Q: The target is a C-type cytochrome from Alphaproteobacteria, related to methanol metabolism.

Target sequence: MENGRWYTAEDIPTFKIAEDGTVDYSTFSGYRRYSAECHVCHGPDGEGSTYAPALKNSVLKLDYYEFQEIVASGKQDVNTAANLVMPAFGTNKNVWCYIDDIYVYLLARGAGDLPRGRPGKREDKSDDFTAQEDSCMNG

Starting nanobody sequence: QLQLVESGGGLVQAGGSMRLSCAASRNININVTGWHRQAPGKQRELVAKIAQSYIKYADSVKGRFTISRDNTKNTVYLQMNSLKVEDTAVYYCAAFVRSEGQRYWGQGTQVTVSS

Computed backbone of the complex, before any changes:
């Protein structure tokens, strides 16, 4: 665990959900940030909309690095009827400081390990998470 | 600002080899680096990228091109073998800096493959 977050041996962010349904704090943080910043275009709970694809499915097709670059740099989606543009979020701290959290939330949704809606139980926010969050948001 | 300087481009015969280098101007936390190319009249496309435990190639270059990185020299390399006329393009180095959430581009180096 680093910065209150879970990582694989390859340093890829991952989620942990206990048998009783308790989510790690990073996954819960990701739910909050997806709901605040992403759902207006991508639909609630990562389910997609007429404007943008279901991110719970997209994240399974992308590797972590592809996900990061798309969110940071944006993308123009010429395949939709509206020709929608995904904005660049790399300088938007409300998204970028939580990008790993958003990623693991979407992974949990896509894997089927996390149901729709606000998670009912979560681990407490660690001091390490708070320190990293403050450093990124204020830095 | 991060600066990226490509080198190693030039003229080469089809079937030949060439190695591109991209030097970064400072030792910073660069999470993803790679190469893109733009042929005349075409859109810029990914050629290869490298991160800590991850490498990706465009299908058109798999088995012919190899990307590598020397973090002690802040340099990314692209070894291009079995070159084809279709590989003719301006090659751009790119780096995505995680801590800044920003991608940076080099000025490009011309690679011309003659038949």
């Amino acid at each position: 665990m680093e910065n209150g977050r879970w990582y694989t041996a390859e340093d890829i962010p991952t989620f942990k959900i206990a048998e009783d349904g308790t989510v790690d704090y990073s996954t819960f943080s990701g739910y909050r940030r997806y709901s605040a910043e992403c759902h207006v275009c991508h639909g609630p709970d990562g389910e997609g909309s007429t404007y943008a694809p279901a991110l719970k499915n997209s994240v399974l097709k992308l590797d972590y690095y592809e996900f990061q670059e798309i969110v940071a740099s944006g993308k123009q989606d010429v395949n939709t009827a509206a020709n929608l543009v995904m904005p660049a979020f790399g300088t938007n701290k409300n998204v970028w400081c939580y990008i790993d959290d958003i990623y693991v939330y979407l992974l949990a949704r896509g894997a089927g390990d996390l149901p729709r809606g606000r998670p009912g139980k979560r681990e407490d926010k660690s001091d390490d998470f708070t320190a990293q969050e403050d450093s990124c948001m204020n830095g | 600002q991060l600066q990226l300087v490509e080198s190693g481009g030039g003229l080469v015969q089809a079937g030949g080899s060439m190695r591109l280098s991209c030097a970064a101007s400072r030792n910073i936390n660069i999470n993803v680096t790679g190469w893109h190319r733009q042929a005349p009249g075409k859109q810029r496309e990914l050629v290869a990228k490298i991160a800590q435990s991850y490498i990706k190639y465009a299908d058109s270059v798999k088995g012919r091109f190899t990307i590598s990185r020397d973090n002690t020299k802040n340099t990314v390399y692209l070894q291009m073998n079995s070159l084809k006329v279709e590989d003719t393009a301006v090659y751009y180095c790119a780096a995505f800096v995680r801590s800044e959430g920003q991608r940076y581009w080099g000025q490009g180096t011309q690679v011309t493959v003659s038949s």

A: The structures and binding outcomes that follow are all computed predictions, not measurements.

Q: Numbering each chain sequentially, how would you describe the impact of the binder change S53K?

A: Most likely positive for predicted binding. In CDR2, Ser53 only grazes the target's Glu10 and Tyr65. The longer lysine rests against Glu10 and Asp11 and forms a salt bridge with Asp11, so positive charge seems to suit this acidic loop. The binder's Lys49 and Lys56 also gain salt bridges to target Asp63. This variant becomes the reference, the design that changes are made on and compared with.

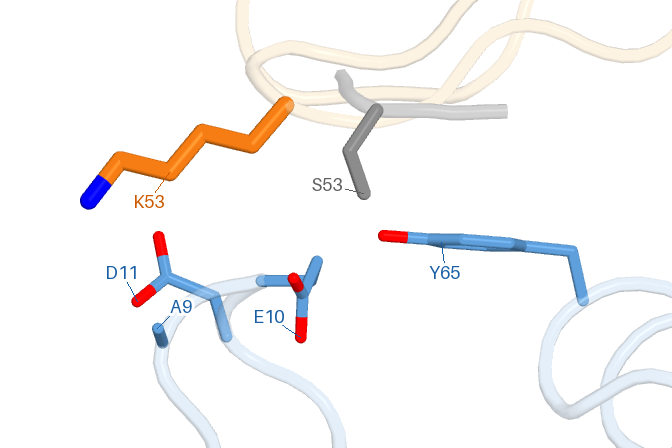
S53K is shown with the old side chain in gray, the new one in orange, and target Ala9, Glu10, Asp11 and Tyr65 in blue. In every panel, a dashed line is a polar contact in that particular model; the text counts only contacts that most of the models share.

Q: Does K56H strengthen the binder's hold on the target?

A: No, predicted binding stays roughly where it was. Lys56 in CDR2 pairs with the target's Asp63 and Glu66, while histidine makes no lasting contact. The loss may be tolerable because the binder's Lys49 still offers this acidic patch a positive charge. The reference keeps Lys56.

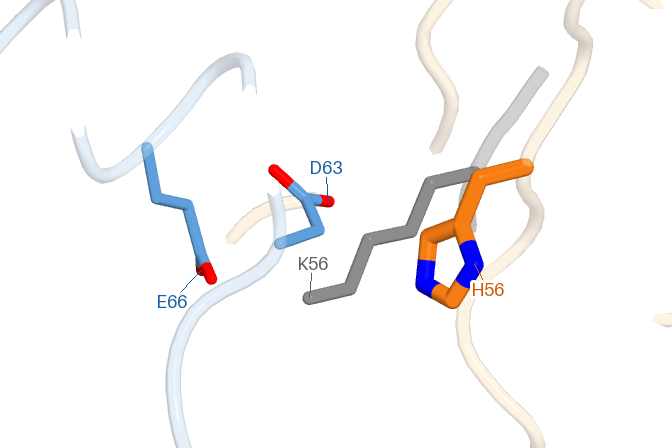
K56H is shown beside target Asp63 and Glu66.

Q: What does K49G do to the strength of the complex?

A: It is predicted to weaken it. Glycine removes the CDR2 side chain that forms a salt bridge with target Asp63, and it may also loosen the backbone. The variant cannot be placed reliably on the target, so both explanations are inferences. Lys49 stays.

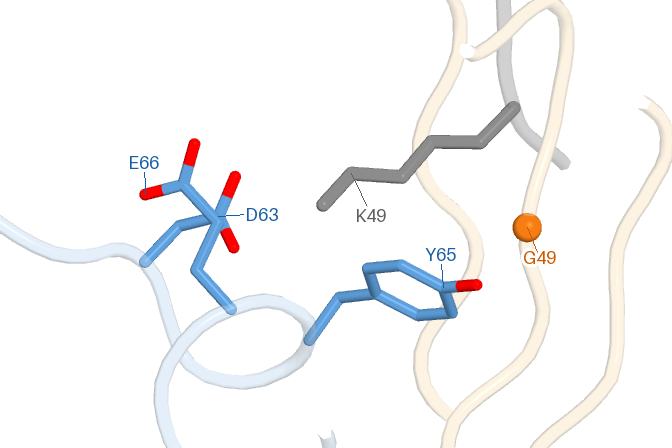
K49G is shown with target Asp63, Tyr65 and Glu66.

Q: Does the binder bind the target better with E100Y?

A: No, the prediction is about the same. Whether glutamate or tyrosine, this CDR3 residue only brushes the target's Gly90 and Thr91, so neither a charge nor a ring appears to have much to act on. The change is not kept.

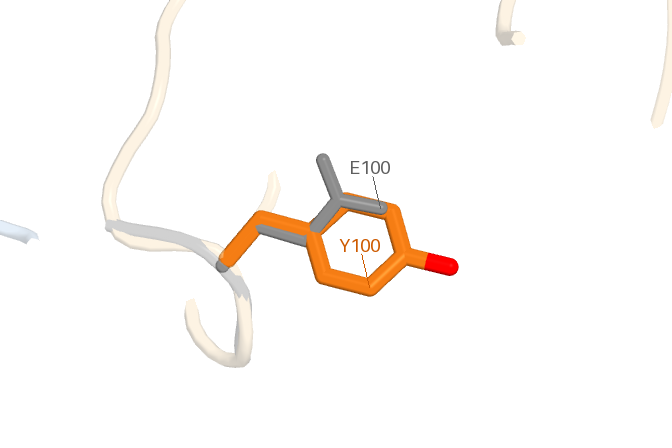
E100Y is shown with no target residue near enough to draw.

Q: How would you describe the impact of K49H?

A: Strongly positive, by the prediction. The salt bridge from Lys49 to target Asp63 gives way to a hydrogen bond from histidine. The binder's Lys56 now lies against Asp63 instead of forming a salt bridge with it, and its framework residue Leu46 meets target Glu66. A compact polar ring may let the surfaces fit more closely while still giving Asp63 a partner, which glycine cannot do. The reference now carries S53K+K49H.

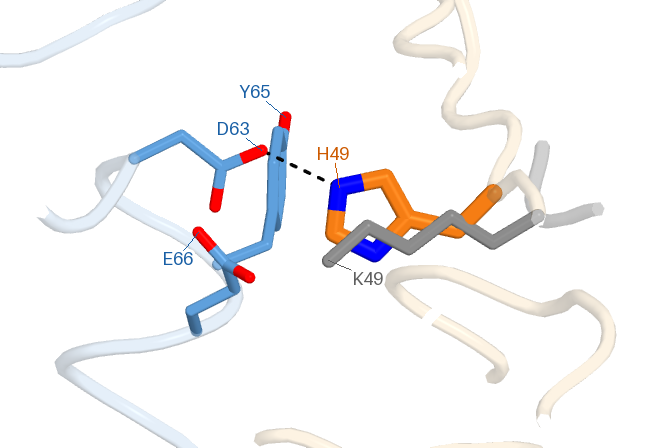
K49H is shown with target Asp63, Tyr65 and Glu66.

Q: On this reference, does K56H strengthen the hold?

A: No, predicted binding gets much weaker. Lys56 here touches target Asp63 and forms a salt bridge with Glu66, and the histidine variant has no dependable bound arrangement. The same change makes little difference alongside Lys49, which suggests that this acidic patch needs at least one of the two lysines. Histidine, mostly uncharged at neutral pH, would be a poor substitute. Lys56 stays.

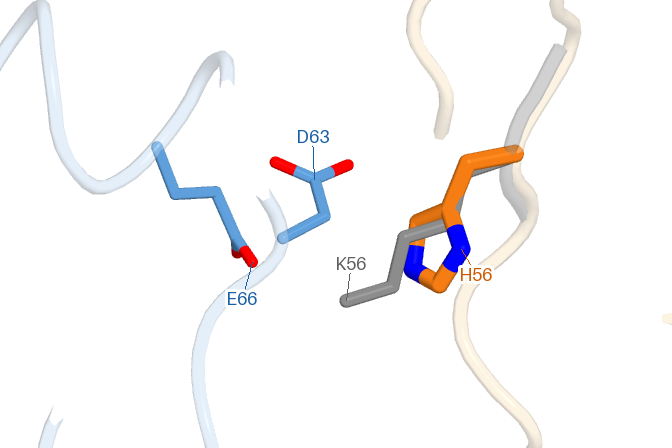
K56H is overlaid on the reference pose, near target Asp63 and Glu66.

Q: What does R98N do to the strength of the complex?

A: It weakens the modelled complex greatly. Arg98 in CDR3 hydrogen bonds to the target's Tyr64 and Gln68, forms a salt bridge with Asp100, and lies against Trp96, with which it also shares a backbone hydrogen bond. The variant's contacts are uncertain, but short, neutral asparagine probably cannot span that network. The change is dropped.

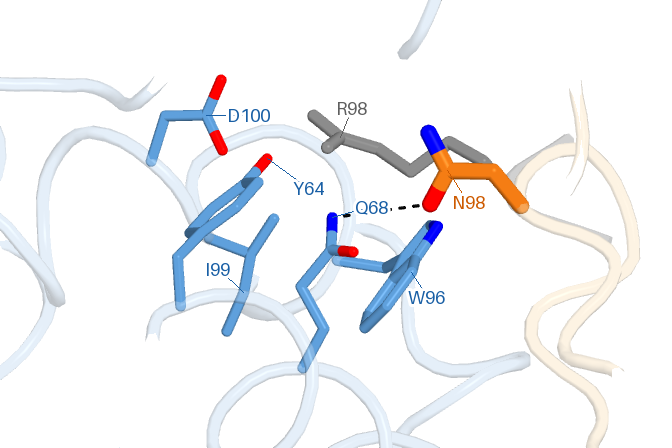
R98N is shown among target Tyr64, Gln68, Trp96, Ile99 and Asp100.

Q: Does the binder do better with R98F?

A: No, it is predicted to bind far worse. Phenylalanine offers bulk, but its side chain cannot replace arginine's hydrogen bonds to target Tyr64 and Gln68 or its charge pairing with Asp100. That is the likely cost, although no trustworthy placement emerges to show it. Arg98 stays.

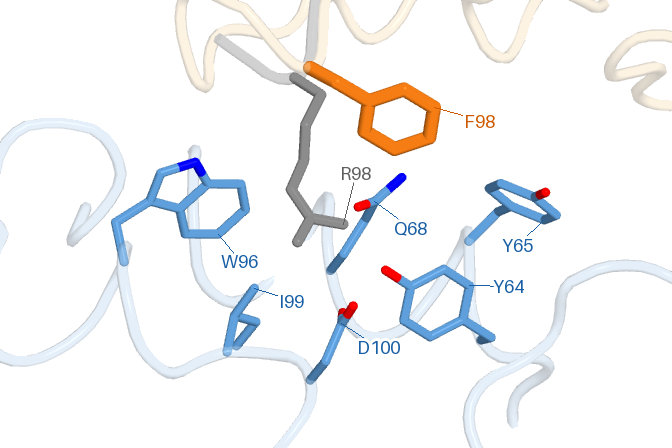
R98F is overlaid on the reference pose, among target Tyr64, Gln68, Trp96 and Asp100.

Q: How would you describe the impact of F96E?

A: Strongly negative, in the prediction. Phe96 in CDR3 sits against the target's Gln68, Glu69, Ala72 and Trp96. Glutamate makes only a hydrogen bond to Gln68, and the binder shifts. Its Arg98 gains contacts with target Glu2 and Asn3, while its Asn31 loses Tyr65 and Gln68 and its Leu46 loses Glu66. A negative charge probably fits badly on a partly nonpolar surface next to Glu69. The reference keeps Phe96.

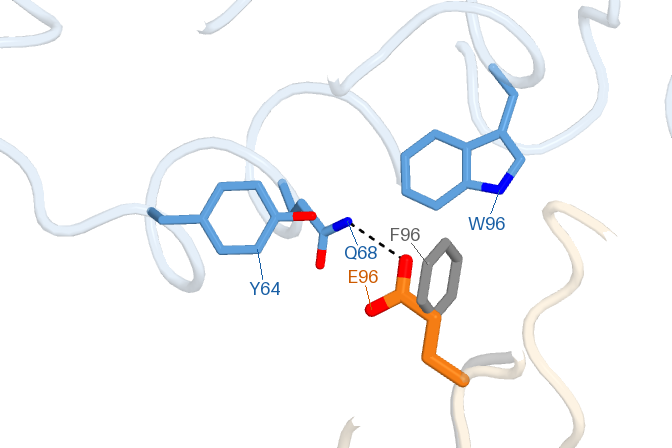
F96E is shown with the old binder overlaid on the new pose, near target Tyr64, Gln68 and Trp96.

Q: Does H49F strengthen the binder's grip?

A: No, binding is expected to get much weaker. Phenylalanine keeps a ring at this position but cannot make histidine's hydrogen bond to target Asp63. Where this variant sits is unclear. Since glycine also does poorly, the position seems to need a polar partner for Asp63. His49 stays.

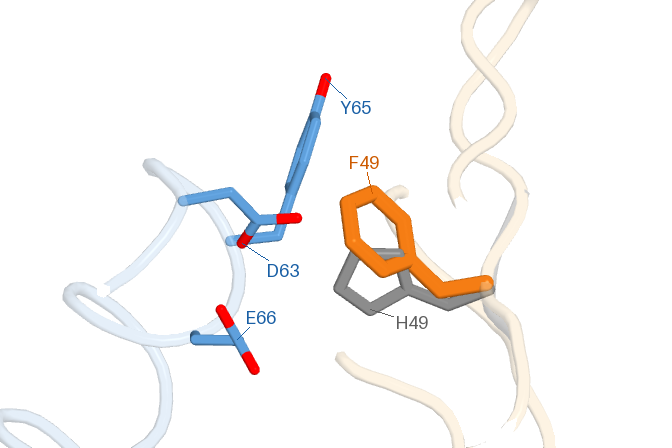
H49F is overlaid on the reference pose, beside target Asp63, Tyr65 and Glu66.

Q: What does T33M do to the strength of the complex?

A: It is predicted to strengthen it. Neither threonine nor methionine at this CDR1 position keeps in contact with the target, and the binder's Asn31 loses its contacts with target Tyr65 and Gln68. The contacts therefore do not explain the gain, though an effect on the nanobody's own packing is possible. The reference becomes S53K+K49H+T33M.

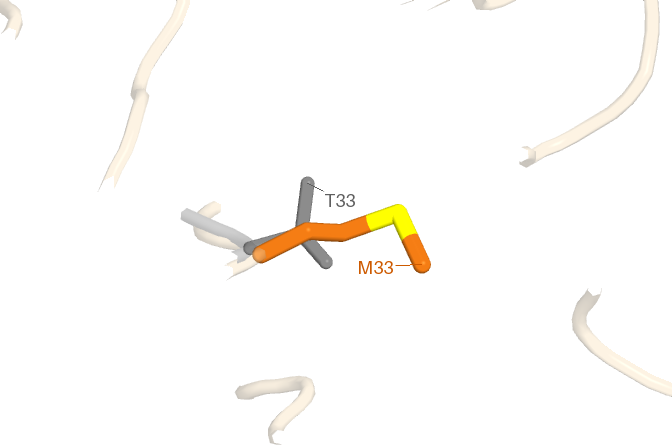
T33M is shown with no target residue within drawing distance.

Q: Does the binder bind better with V32A?

A: No, worse, according to the prediction. Val32 in CDR1 leans on target Tyr65. Alanine still touches that ring, but with two fewer carbons it presumably covers less of it. Val32 stays.

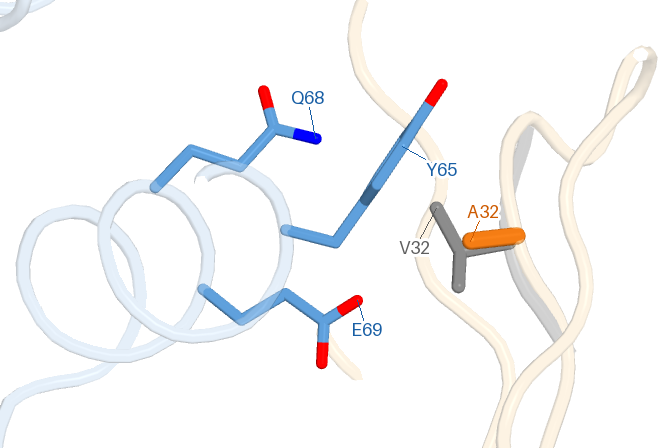
V32A is shown with target Tyr65, Gln68 and Glu69.

Q: How would you describe the impact of G101D?

A: Most likely very negative for computed binding. Gly101 in CDR3 makes only glancing contact with the target's Ala72, Gly90 and Trp96, and the aspartate variant finds no convincing fit. There may be no room for a charged side chain, or the loop may need a backbone shape that favors glycine. The change is discarded.

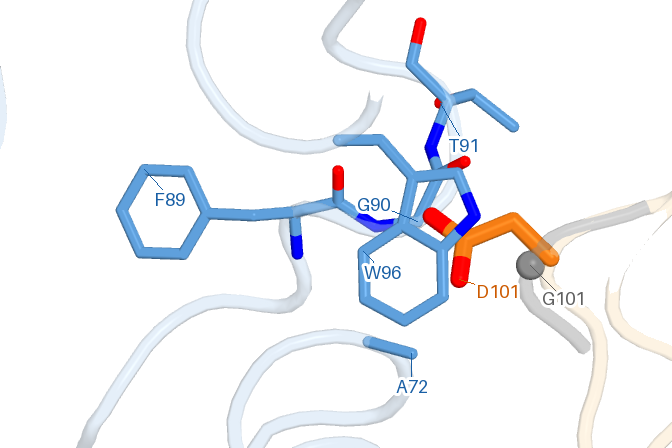
G101D is overlaid on the reference pose, near target Ala72, Phe89, Gly90, Thr91 and Trp96.

Q: Does V32Y strengthen the hold on the target?

A: No, predicted binding gets weaker. Tyrosine keeps the contact with target Tyr65 and adds a hydrogen bond to Glu69, and the binder's Asn31 regains its bond to Gln68. However, the binder's Phe96 no longer rests on Glu69, so the larger ring may disturb neighboring packing by more than the new bonds repay. With alanine also worse, valine appears well sized and is kept.

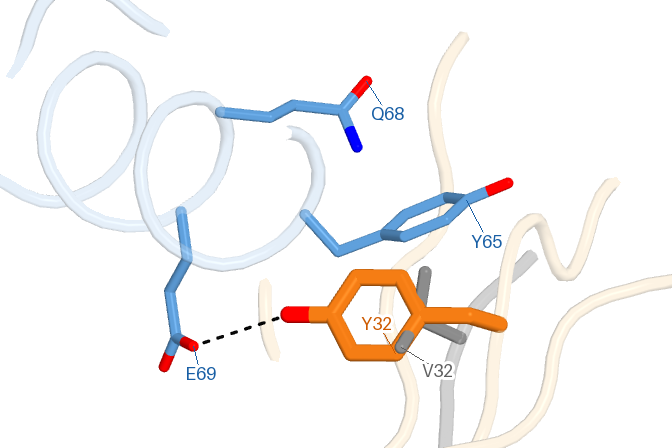
V32Y is shown with target Tyr65, Gln68 and Glu69.

Q: What does R98W do to the strength of the complex?

A: It weakens the modelled complex. Tryptophan lies against the target's Gln68, Trp96 and Ile99 and preserves the backbone hydrogen bond to Trp96. It gives up arginine's hydrogen bonds to Tyr64 and Gln68 and the salt bridge to Asp100. Broad packing seems to make up only part of that loss, so Arg98 stays.

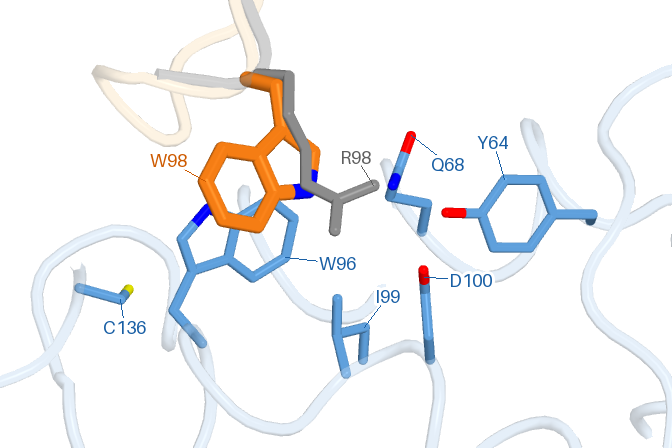
R98W is shown among target Tyr64, Gln68, Trp96, Ile99 and Asp100.

Q: Does the binder bind the target better with R103N?

A: No, it is expected to bind far worse. Arg103 in CDR3 forms a salt bridge with target Glu69, whereas asparagine merely touches it. The binder's Arg98 also loses its packing against target Trp96. The charge pair may therefore both attract the target and steady the loop. The change is not kept.

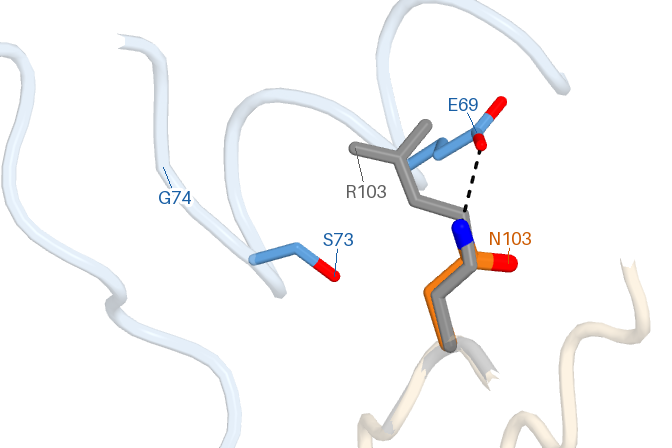
R103N is shown beside target Glu69, Ser73 and Gly74.

Q: Which design comes out best overall?

A: The one with S53K+K49H+T33M, which is predicted to bind far better than the start and has a confidently modelled interface.

Its sequence: QLQLVESGGGLVQAGGSMRLSCAASRNININVMGWHRQAPGKQRELVAHIAQKYIKYADSVKGRFTISRDNTKNTVYLQMNSLKVEDTAVYYCAAFVRSEGQRYWGQGTQVTVSS

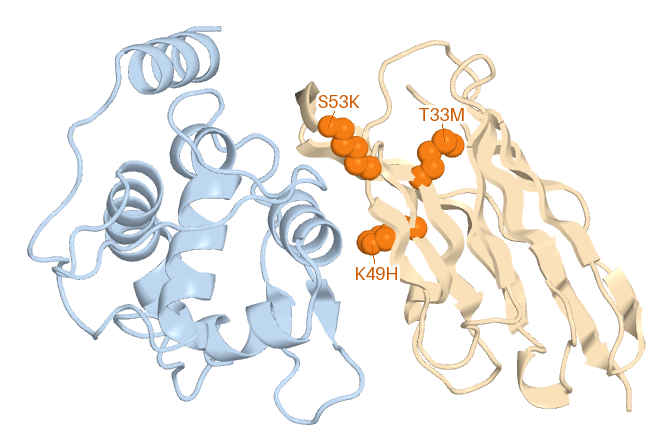
The whole final complex is shown with the target in pale blue, the binder in pale orange, and the side chains changed by S53K+K49H+T33M as orange spheres.

Q: What does this target want from a binder?

A: The predictions favor positive side chains facing its acidic residues: binder Lys53 at target Asp11, Lys56 at Glu66, Arg98 at Asp100 and Arg103 at Glu69. Target Asp63 takes hydrogen bonds from the binder's His49 and Tyr54, and with Lys56 present, histidine is favored over lysine at position 49.

They also favor close packing. The binder's Val32, His49, Ala51 and Tyr54 gather around target Tyr65, its Leu46 meets Glu66, and its aromatic Phe96 covers the surface by Ala72 and Trp96. Methionine is preferred to threonine at binder position 33, for reasons the contacts leave open.

On the binder, the predictions argue against replacing Arg98 or Arg103 with neutral residues, giving up both lysines at 49 and 56, or leaving position 49 without a polar side chain. They also disfavor an acidic residue at 96 or 101, and a side chain at 32 as small as alanine or as large as tyrosine.